# Fitting a nanobody to a DUF2493 domain

How does a binder settle onto a surface where oily and charged side chains sit side by side? Covering the oily ones is generally favorable, but a covered charge loses water and needs a partner in return. The mostly helical site on our target, a DUF2493 domain-containing protein from a marine sediment metagenome, poses just this problem.

Every structure here, and every verdict on whether a mutation helps, harms or leaves binding alone, is computed rather than measured.

The target: MKVIVCGDRHWIGWAAIKRELERLPSDTVIIHGAAKGADTIAGVLGVRMGLEVRVYPAEWEQFGRAAGAIRNKWMLDARPNLVLAFHNDIRRSRGTANMIGIARKKGVEVKLFED

The starting nanobody: QVQLQESGGGLVQAGGSLRLSCKASGILVSEYVMTWYRQAPGKERELVALILSKGIIKTVDSVKGRFTISRDNVQNTVYLEMNNLKPEDTAVYYCNAFNIETADDYWGQGTQVTVSS

The predicted pose of the binder on its target:
Amino acid sequence: MKVIVCGDRHWIGWAAIKRELERLPSDTVIIHGAAKGADTIAGVLGVRMGLEVRVYPAEWEQFGRAAGAIRNKWMLDARPNLVLAFHNDIRRSRGTANMIGIARKKGVEVKLFED
Amino acid sequence: QVQLQESGGGLVQAGGSLRLSCKASGILVSEYVMTWYRQAPGKERELVALILSKGIIKTVDSVKGRFTISRDNVQNTVYLEMNNLKPEDTAVYYCNAFNIETADDYWGQGTQVTVSS
Repeated sequence: MKVIVCGDRHWIGWAAIKRELERLPSDTVIIHGAAKGADTIAGVLGVRMGLEVRVYPAEWEQFGRAAGAIRNKWMLDARPNLVLAFHNDIRRSRGTANMIGIARKKGVEVKLFED
Repeated sequence: QVQLQESGGGLVQAGGSLRLSCKASGILVSEYVMTWYRQAPGKERELVALILSKGIIKTVDSVKGRFTISRDNVQNTVYLEMNNLKPEDTAVYYCNAFNIETADDYWGQGTQVTVSS
């Protein structure tokens, strides 16, 4: 199972992310975009749980302002089964809103979590 | 109404060359991020090369120096020139068009490339 974790760059709710990751199969691959907050927390928790973690950093120098959207597209091209988004106001986050938008267009299940 | 049609695949001996074409209709290739992907049997789909609307090109290290992506805006076509082909290049090659602003995302049906040793 392949799961994207995205969300607030300021997310500190470790328990919320841990709870959702613990519900996943033991062969789950965690995918994230290397952002601060939710992405980083998911990466650390994934490693502690013995899960494979795949990291897709945005290539800002090469692609400029398009880098975030291209990186999000690349994560979804890996054909994930699920997106877990941790954010209290996705209207204020272009990166998280973009990920959710593309995922829904592709028919990938999205679960949004608030604190 | 949007279509991406790949062509130019086939069977070739190692060391040989092929040129893949991706002809678009219903969109302008100059307005999209155009990407070649490939997928070998039992493997995950992988990026090969891309060209942005502004002409910036990225080619992955495994094919750098052997494969070249290009775009012809008049023919509304994107190409992948493949030289010094290896058996490891055997895969179905897919053309993709992605619009950063709209998130529109279109895929071709793929063209088979088989490189014999």

Residues are numbered sequentially along each chain, without an antibody numbering scheme. Each mutant is made from and compared with the reference, meaning the best design so far.

## 1. K58R

Lys58, in the binder's CDR2 loop, forms a salt bridge with target Glu59 and rests against Gln62 and Phe63. Can K58R be regarded as beneficial for engaging the target? No, it is predicted to be inconsequential, and lysine stays. Arginine keeps the same partners, as we might expect of another long, positive side chain.

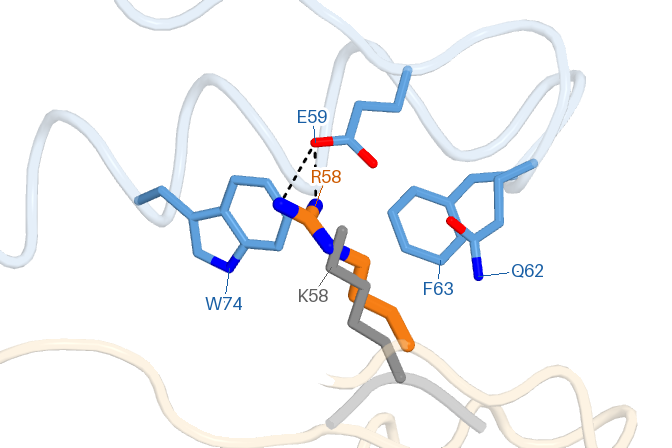
K58R beside target Glu59, Gln62, Phe63 and Trp74, with the old side chain gray, the new one orange and target residues blue. Throughout, dashed lines are the polar contacts of just the one model drawn; only those that persist from model to model count as bonds in the text.

## 2. T102S

In CDR3, binder Thr102 hydrogen-bonds through its backbone to target Lys105. Does the T102S mutant show enhanced affinity over the reference? No, predicted affinity is comparable, so the reference stands. Serine keeps the backbone bond, which presumably has little use for threonine's methyl group.

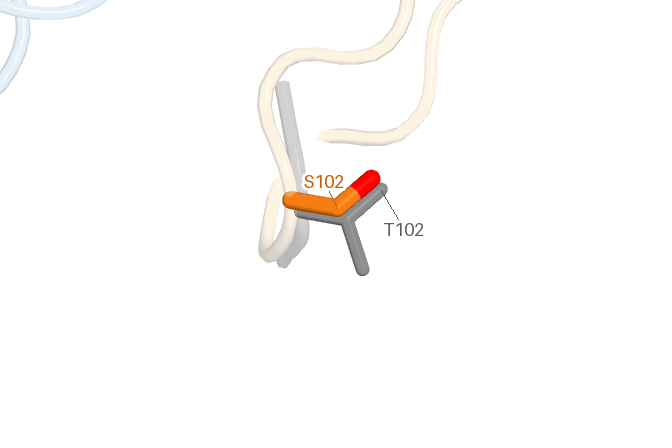
T102S, with no target residue near enough to be drawn.

## 3. F98L

Phe98 of CDR3 lies against target Lys73 and Ile102. Would F98L hurt the binder's grip? Yes, it is predicted to weaken binding greatly, and we keep phenylalanine. The mutant cannot be placed reliably on the target, so we have no new contacts to read. Leucine is also hydrophobic, which suggests that the ring's size or flatness matters.

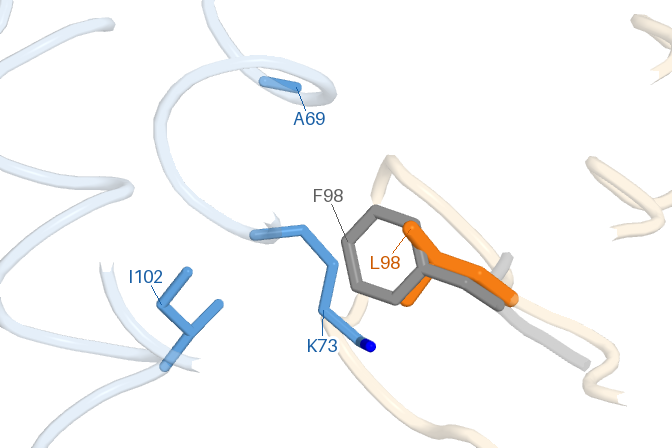
F98L among target Ala69, Lys73 and Ile102.

## 4. L52S

Leu52 of CDR2 touches target Phe63. Does the L52S mutant hold on more tightly? Seemingly yes, by the prediction, and it becomes the reference. Serine still meets Phe63, while binder Ile56 gains contact with target Gln62. A smaller side chain may let the loop settle more comfortably against the helix.

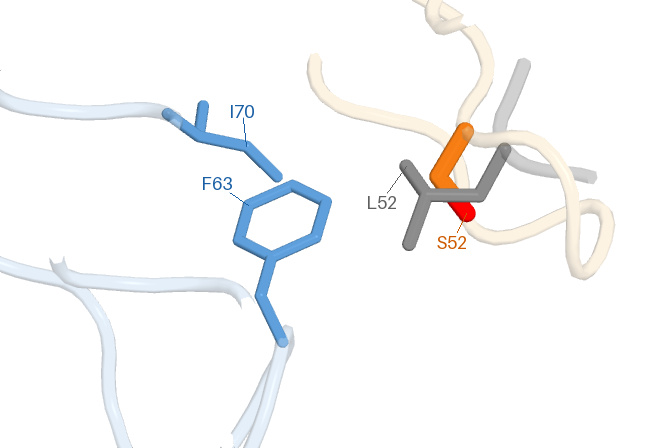
L52S near target Phe63 and Ile70.

## 5. L50H and A103S

Leu50 of CDR2 sits against target Phe63 and Trp74, while Ala103 of CDR3 only grazes target Ile102 and Lys105. Can L50H with A103S be regarded as beneficial? No, the pair is predicted to be detrimental, and neither is kept.

Both new residues retain the old neighbors. Elsewhere, binder Phe98 gains target Ile70, but binder Ile56, Lys58 and Asp105 lose their packing against target Phe63, Trp74 and Lys73, respectively. Polar histidine may suit the aromatic patch less well than leucine, though we cannot divide the blame.

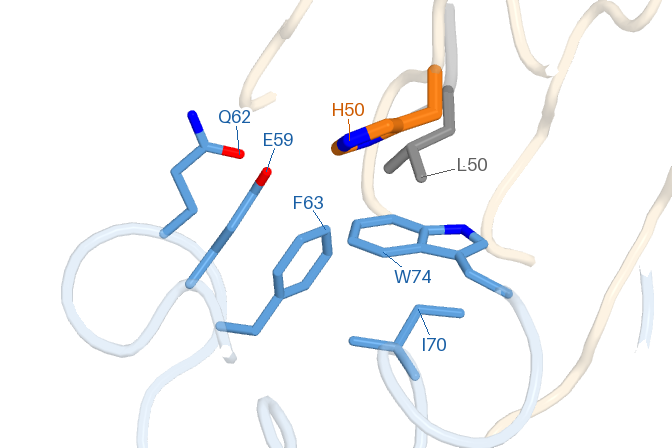
L50H amid target Glu59, Gln62, Phe63, Ile70 and Trp74.

## 6. S52L and I56T

Within CDR2, Ser52 contacts target Phe63, and Ile56 contacts target Gln62 and Phe63. Does the mutant carrying S52L and I56T show enhanced affinity? No, computed affinity is diminished, and the reference stands.

Leu52 still touches Phe63, but Thr56 hardly reaches Gln62. Binder Lys58 picks up Gln62, while binder Tyr37 and Asp105 lose packing against target Asp77 and Lys73, respectively. Undoing L52S could account for the decline, so threonine's own effect remains unknown.

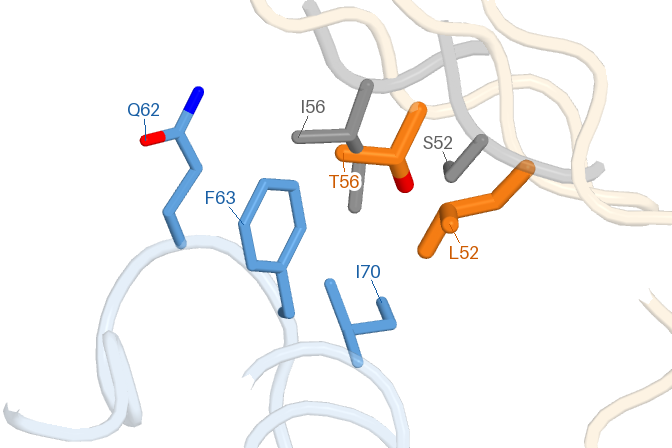
S52L and I56T with target Gln62, Phe63 and Ile70.

## 7. T102S and A103F

Back in CDR3, Thr102 has its backbone bond to target Lys105, and Ala103 scarcely meets the target. Would T102S with A103F hurt the binder's grip? No, the pair is expected to improve it, and both mutations enter the reference.

Ser102 preserves the bond, while Phe103 spreads across target Asn98, Gly101 and Ile102. Glycine has no side chain, so it can leave room on a helix for a ring. Since T102S alone made little difference in the starting design, phenylalanine is the likelier source of the gain.

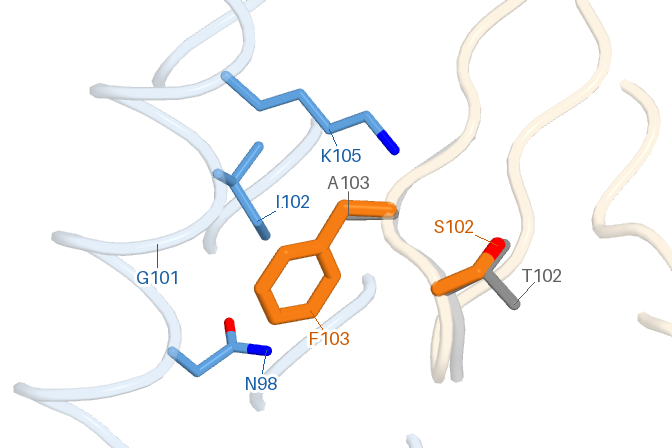
T102S and A103F beside target Asn98, Gly101, Ile102 and Lys105.

## 8. I57T

Ile57 of CDR2 makes a backbone hydrogen bond to target Gln62. Does the I57T mutant hold the target more tightly? Seemingly yes: modelled binding improves, and we carry threonine forward.

The backbone bond persists, while binder Leu50 loses target Trp74 and binder Phe103 loses target Asn98. These contacts do not explain the gain. Perhaps a polar side chain is more comfortable at a position that binds through its backbone.

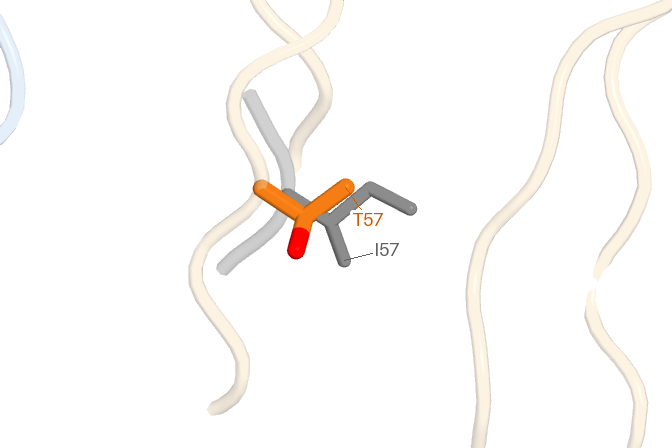
I57T, with no target residue within drawing range.

## 9. D104T

Asp104 of CDR3 forms a salt bridge with target Lys105. Can D104T be considered beneficial? No, it is predicted to be strongly detrimental, so aspartate stays. Threonine hydrogen-bonds to Lys105, and binder Phe103 regains target Asn98. Apparently a neutral hydrogen bond is a poor substitute for an opposite charge beside this lysine.

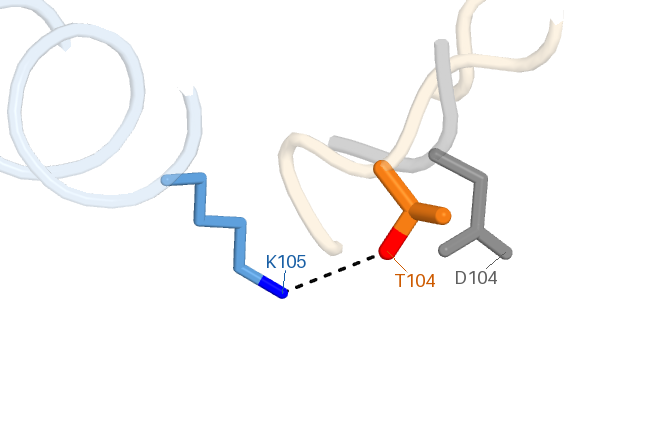
D104T next to target Lys105.

## 10. S52E

We return to binder Ser52, resting against target Phe63. Does S52E enhance affinity over the reference? No, predicted affinity is sharply diminished, and serine remains.

Glutamate still touches Phe63, and binder Leu50 and Phe103 even recover target Trp74 and Asn98, respectively, so the contacts alone do not explain the loss. With leucine also faring worse than serine, this spot probably prefers a small residue, and shielding a charge from water may add a further cost.

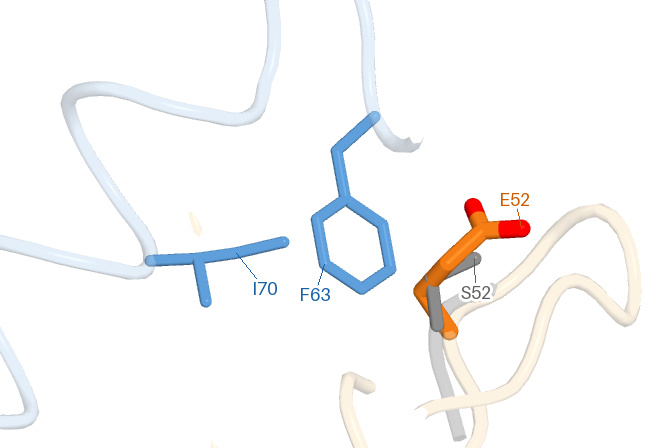
S52E near target Phe63 and Ile70.

## 11. D104L

Consider again binder Asp104, paired with target Lys105. Would D104L hurt the binder's grip? Yes, modelled binding weakens greatly, and the reference is unchanged. Leucine only brushes Lys105, although binder Phe103 regains target Asn98. A polar replacement and an oily one now fare alike, which points to the missing negative charge.

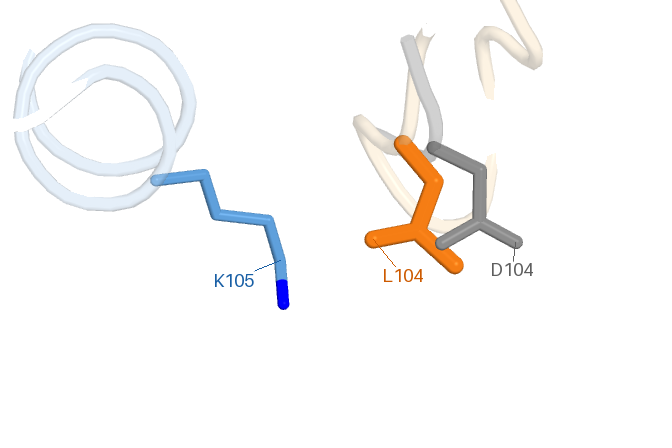
D104L next to target Lys105.

## 12. K58N

Binder Lys58 now lies along target Glu59, Phe63 and Trp74, keeping its salt bridge to Glu59. Does the K58N mutant hold on more tightly? Seemingly not; its predicted grip loosens, and we retain lysine. Asparagine hydrogen-bonds to target Gln62 and rests against Gln62 and Phe63. That probably fails to repay the lost salt bridge and the lost reach to Trp74.

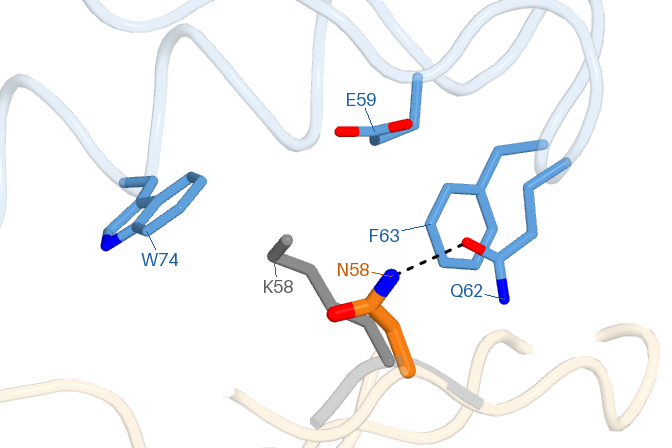
K58N among target Glu59, Gln62, Phe63 and Trp74.

## 13. I56A

Binder Ile56 leans on target Gln62 and Phe63. Can I56A be regarded as beneficial for engagement? Yes, it is computed to be beneficial, and this mutant becomes the reference. Alanine keeps the same neighbors, and binder Leu50 gains target Ile70. Trimming the side chain may allow CDR2 to seat better without giving up its nonpolar contact.

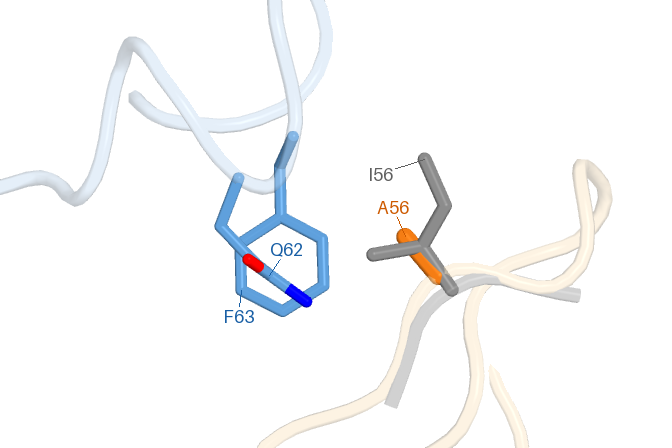
I56A beside target Gln62 and Phe63.

## 14. I100V

Ile100 of CDR3 covers target Ala66 and Ala69. Does the I100V mutant show enhanced affinity? No, its expected affinity is diminished, and isoleucine stays. Valine reaches only Ala69; meanwhile binder Leu50 loses target Ile70 and binder Phe103 gains target Asn98. Alanines project very little from a helix, so spanning them may take isoleucine's extra carbon.

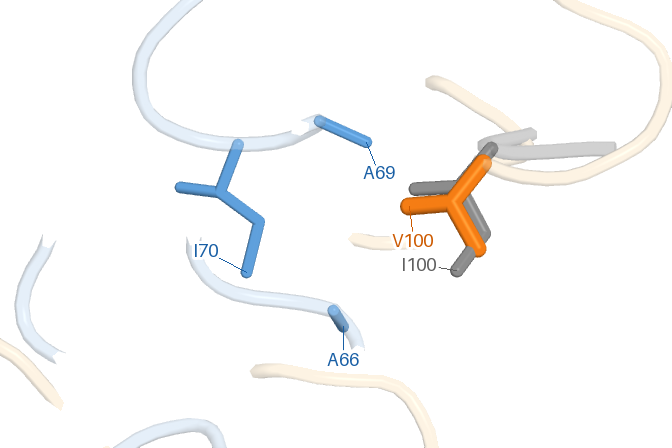
I100V with target Ala66, Ala69 and Ile70.

## 15. D105N

Asp105 of CDR3 rests against target Lys73 and forms salt bridges with Lys73 and Lys106, but it also sits near the target's negative Asp77. Would D105N hurt the binder's grip? Yes, it is predicted to weaken binding, so we keep aspartate.

Asparagine offers only a hydrogen bond to Lys73, and binder Leu50 loses target Ile70. Attraction to the lysines appears to outweigh any repulsion from Asp77.

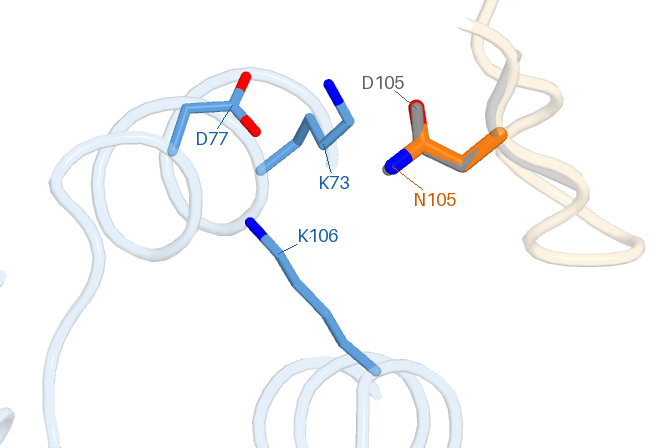
D105N among target Lys73, Asp77 and Lys106.

## 16. K58N in the Ala56 background

With Ala56 now in the binder, Lys58 still pairs with target Glu59 and contacts Phe63 and Trp74. Does K58N tighten the hold in this setting? Seemingly not; the modelled grip loosens again, and lysine stays. This time asparagine touches only Phe63. The repeated result supports the inference that length and positive charge matter here.

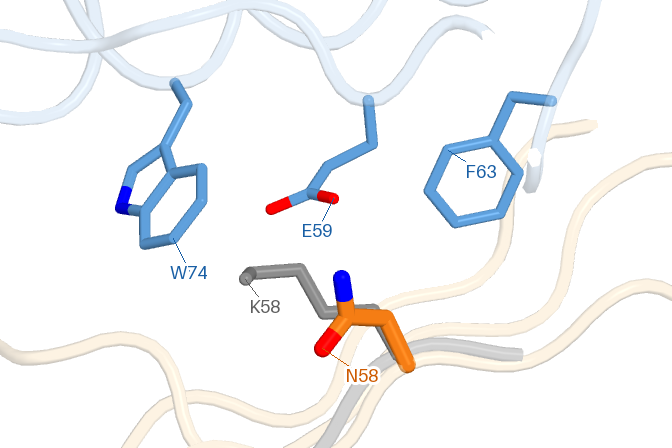
K58N beside target Glu59, Phe63 and Trp74.

## 17. F98T

Binder Phe98 still lies against target Lys73 and Ile102. Can F98T be regarded as beneficial? No, it is predicted to be highly detrimental, and the reference stands.

Threonine touches Lys73 but misses Ile102. Binder Asp105 loses its packing and salt bridge with Lys73, and binder Phe103 trades target Gly101 for Ala69 and Asn98. Taken with F98L, this suggests that the ring both fills space and helps position its CDR3 neighbors.

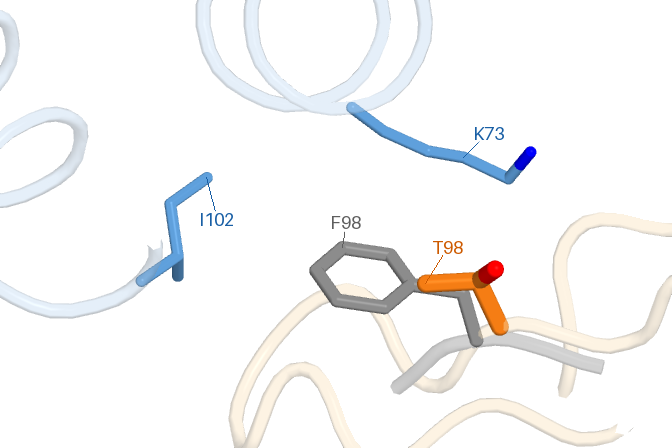
F98T with target Lys73 and Ile102.

## 18. D105R

Binder Asp105 bridges target Lys73 and Lys106, with target Asp77 close by. Does the D105R mutant show enhanced affinity? No, computed affinity is greatly diminished, and aspartate is retained. No dependable arrangement of the complex emerges, so the new contacts are unknown. A bulky positive side chain is plausibly repelled by the lysines, which would explain why reversing the charge costs more than removing it.

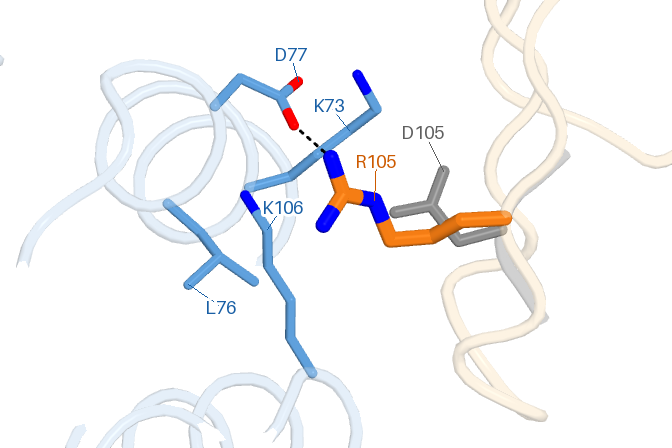
D105R amid target Lys73, Leu76, Asp77 and Lys106.

## What this target wants from a binder

The best design is the mutant from trial 13. It carries L52S, I56A, I57T, T102S and A103F, has a confidently modelled interface, and is predicted to bind far better than the starting nanobody.

Its sequence: QVQLQESGGGLVQAGGSLRLSCKASGILVSEYVMTWYRQAPGKERELVALISSKGATKTVDSVKGRFTISRDNVQNTVYLEMNNLKPEDTAVYYCNAFNIESFDDYWGQGTQVTVSS

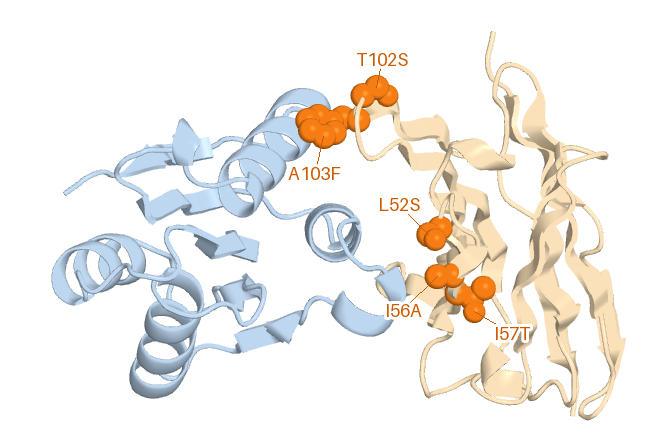
The whole final complex, with the target pale blue, the binder pale orange and the side chains that differ from the start as orange spheres.

In CDR3, the predictions favor hydrophobic bulk beside negative charge. Binder Phe98 lies on target Lys73 and Ile102, Ile100 spans target Ala66 and Ala69, and Phe103 probably helps by covering target Gly101 and Ile102. Binder Asp104 pairs with target Lys105, and Asp105 with target Lys73 and Lys106.

In CDR2, they favor small residues at 52 and 56 around target Phe63, threonine over isoleucine at 57, and a long, positive side chain at 58 to reach target Glu59. Binder Leu50 contacts target Phe63 and Ile70, though it is never varied alone.

The framework also takes part: binder Glu44 pairs with target Lys2 and Arg54, binder Leu47 meets target Trp74, and binder Tyr37, Arg45 and Trp107 gather around target Asp77. No mutant tests their importance.

The predictions argue most strongly against losing the ring at binder position 98, removing the charge at 104, reversing it at 105, or placing glutamate at 52. Shortening Ile100, or putting asparagine at 58 or 105, carries a smaller but clear predicted cost.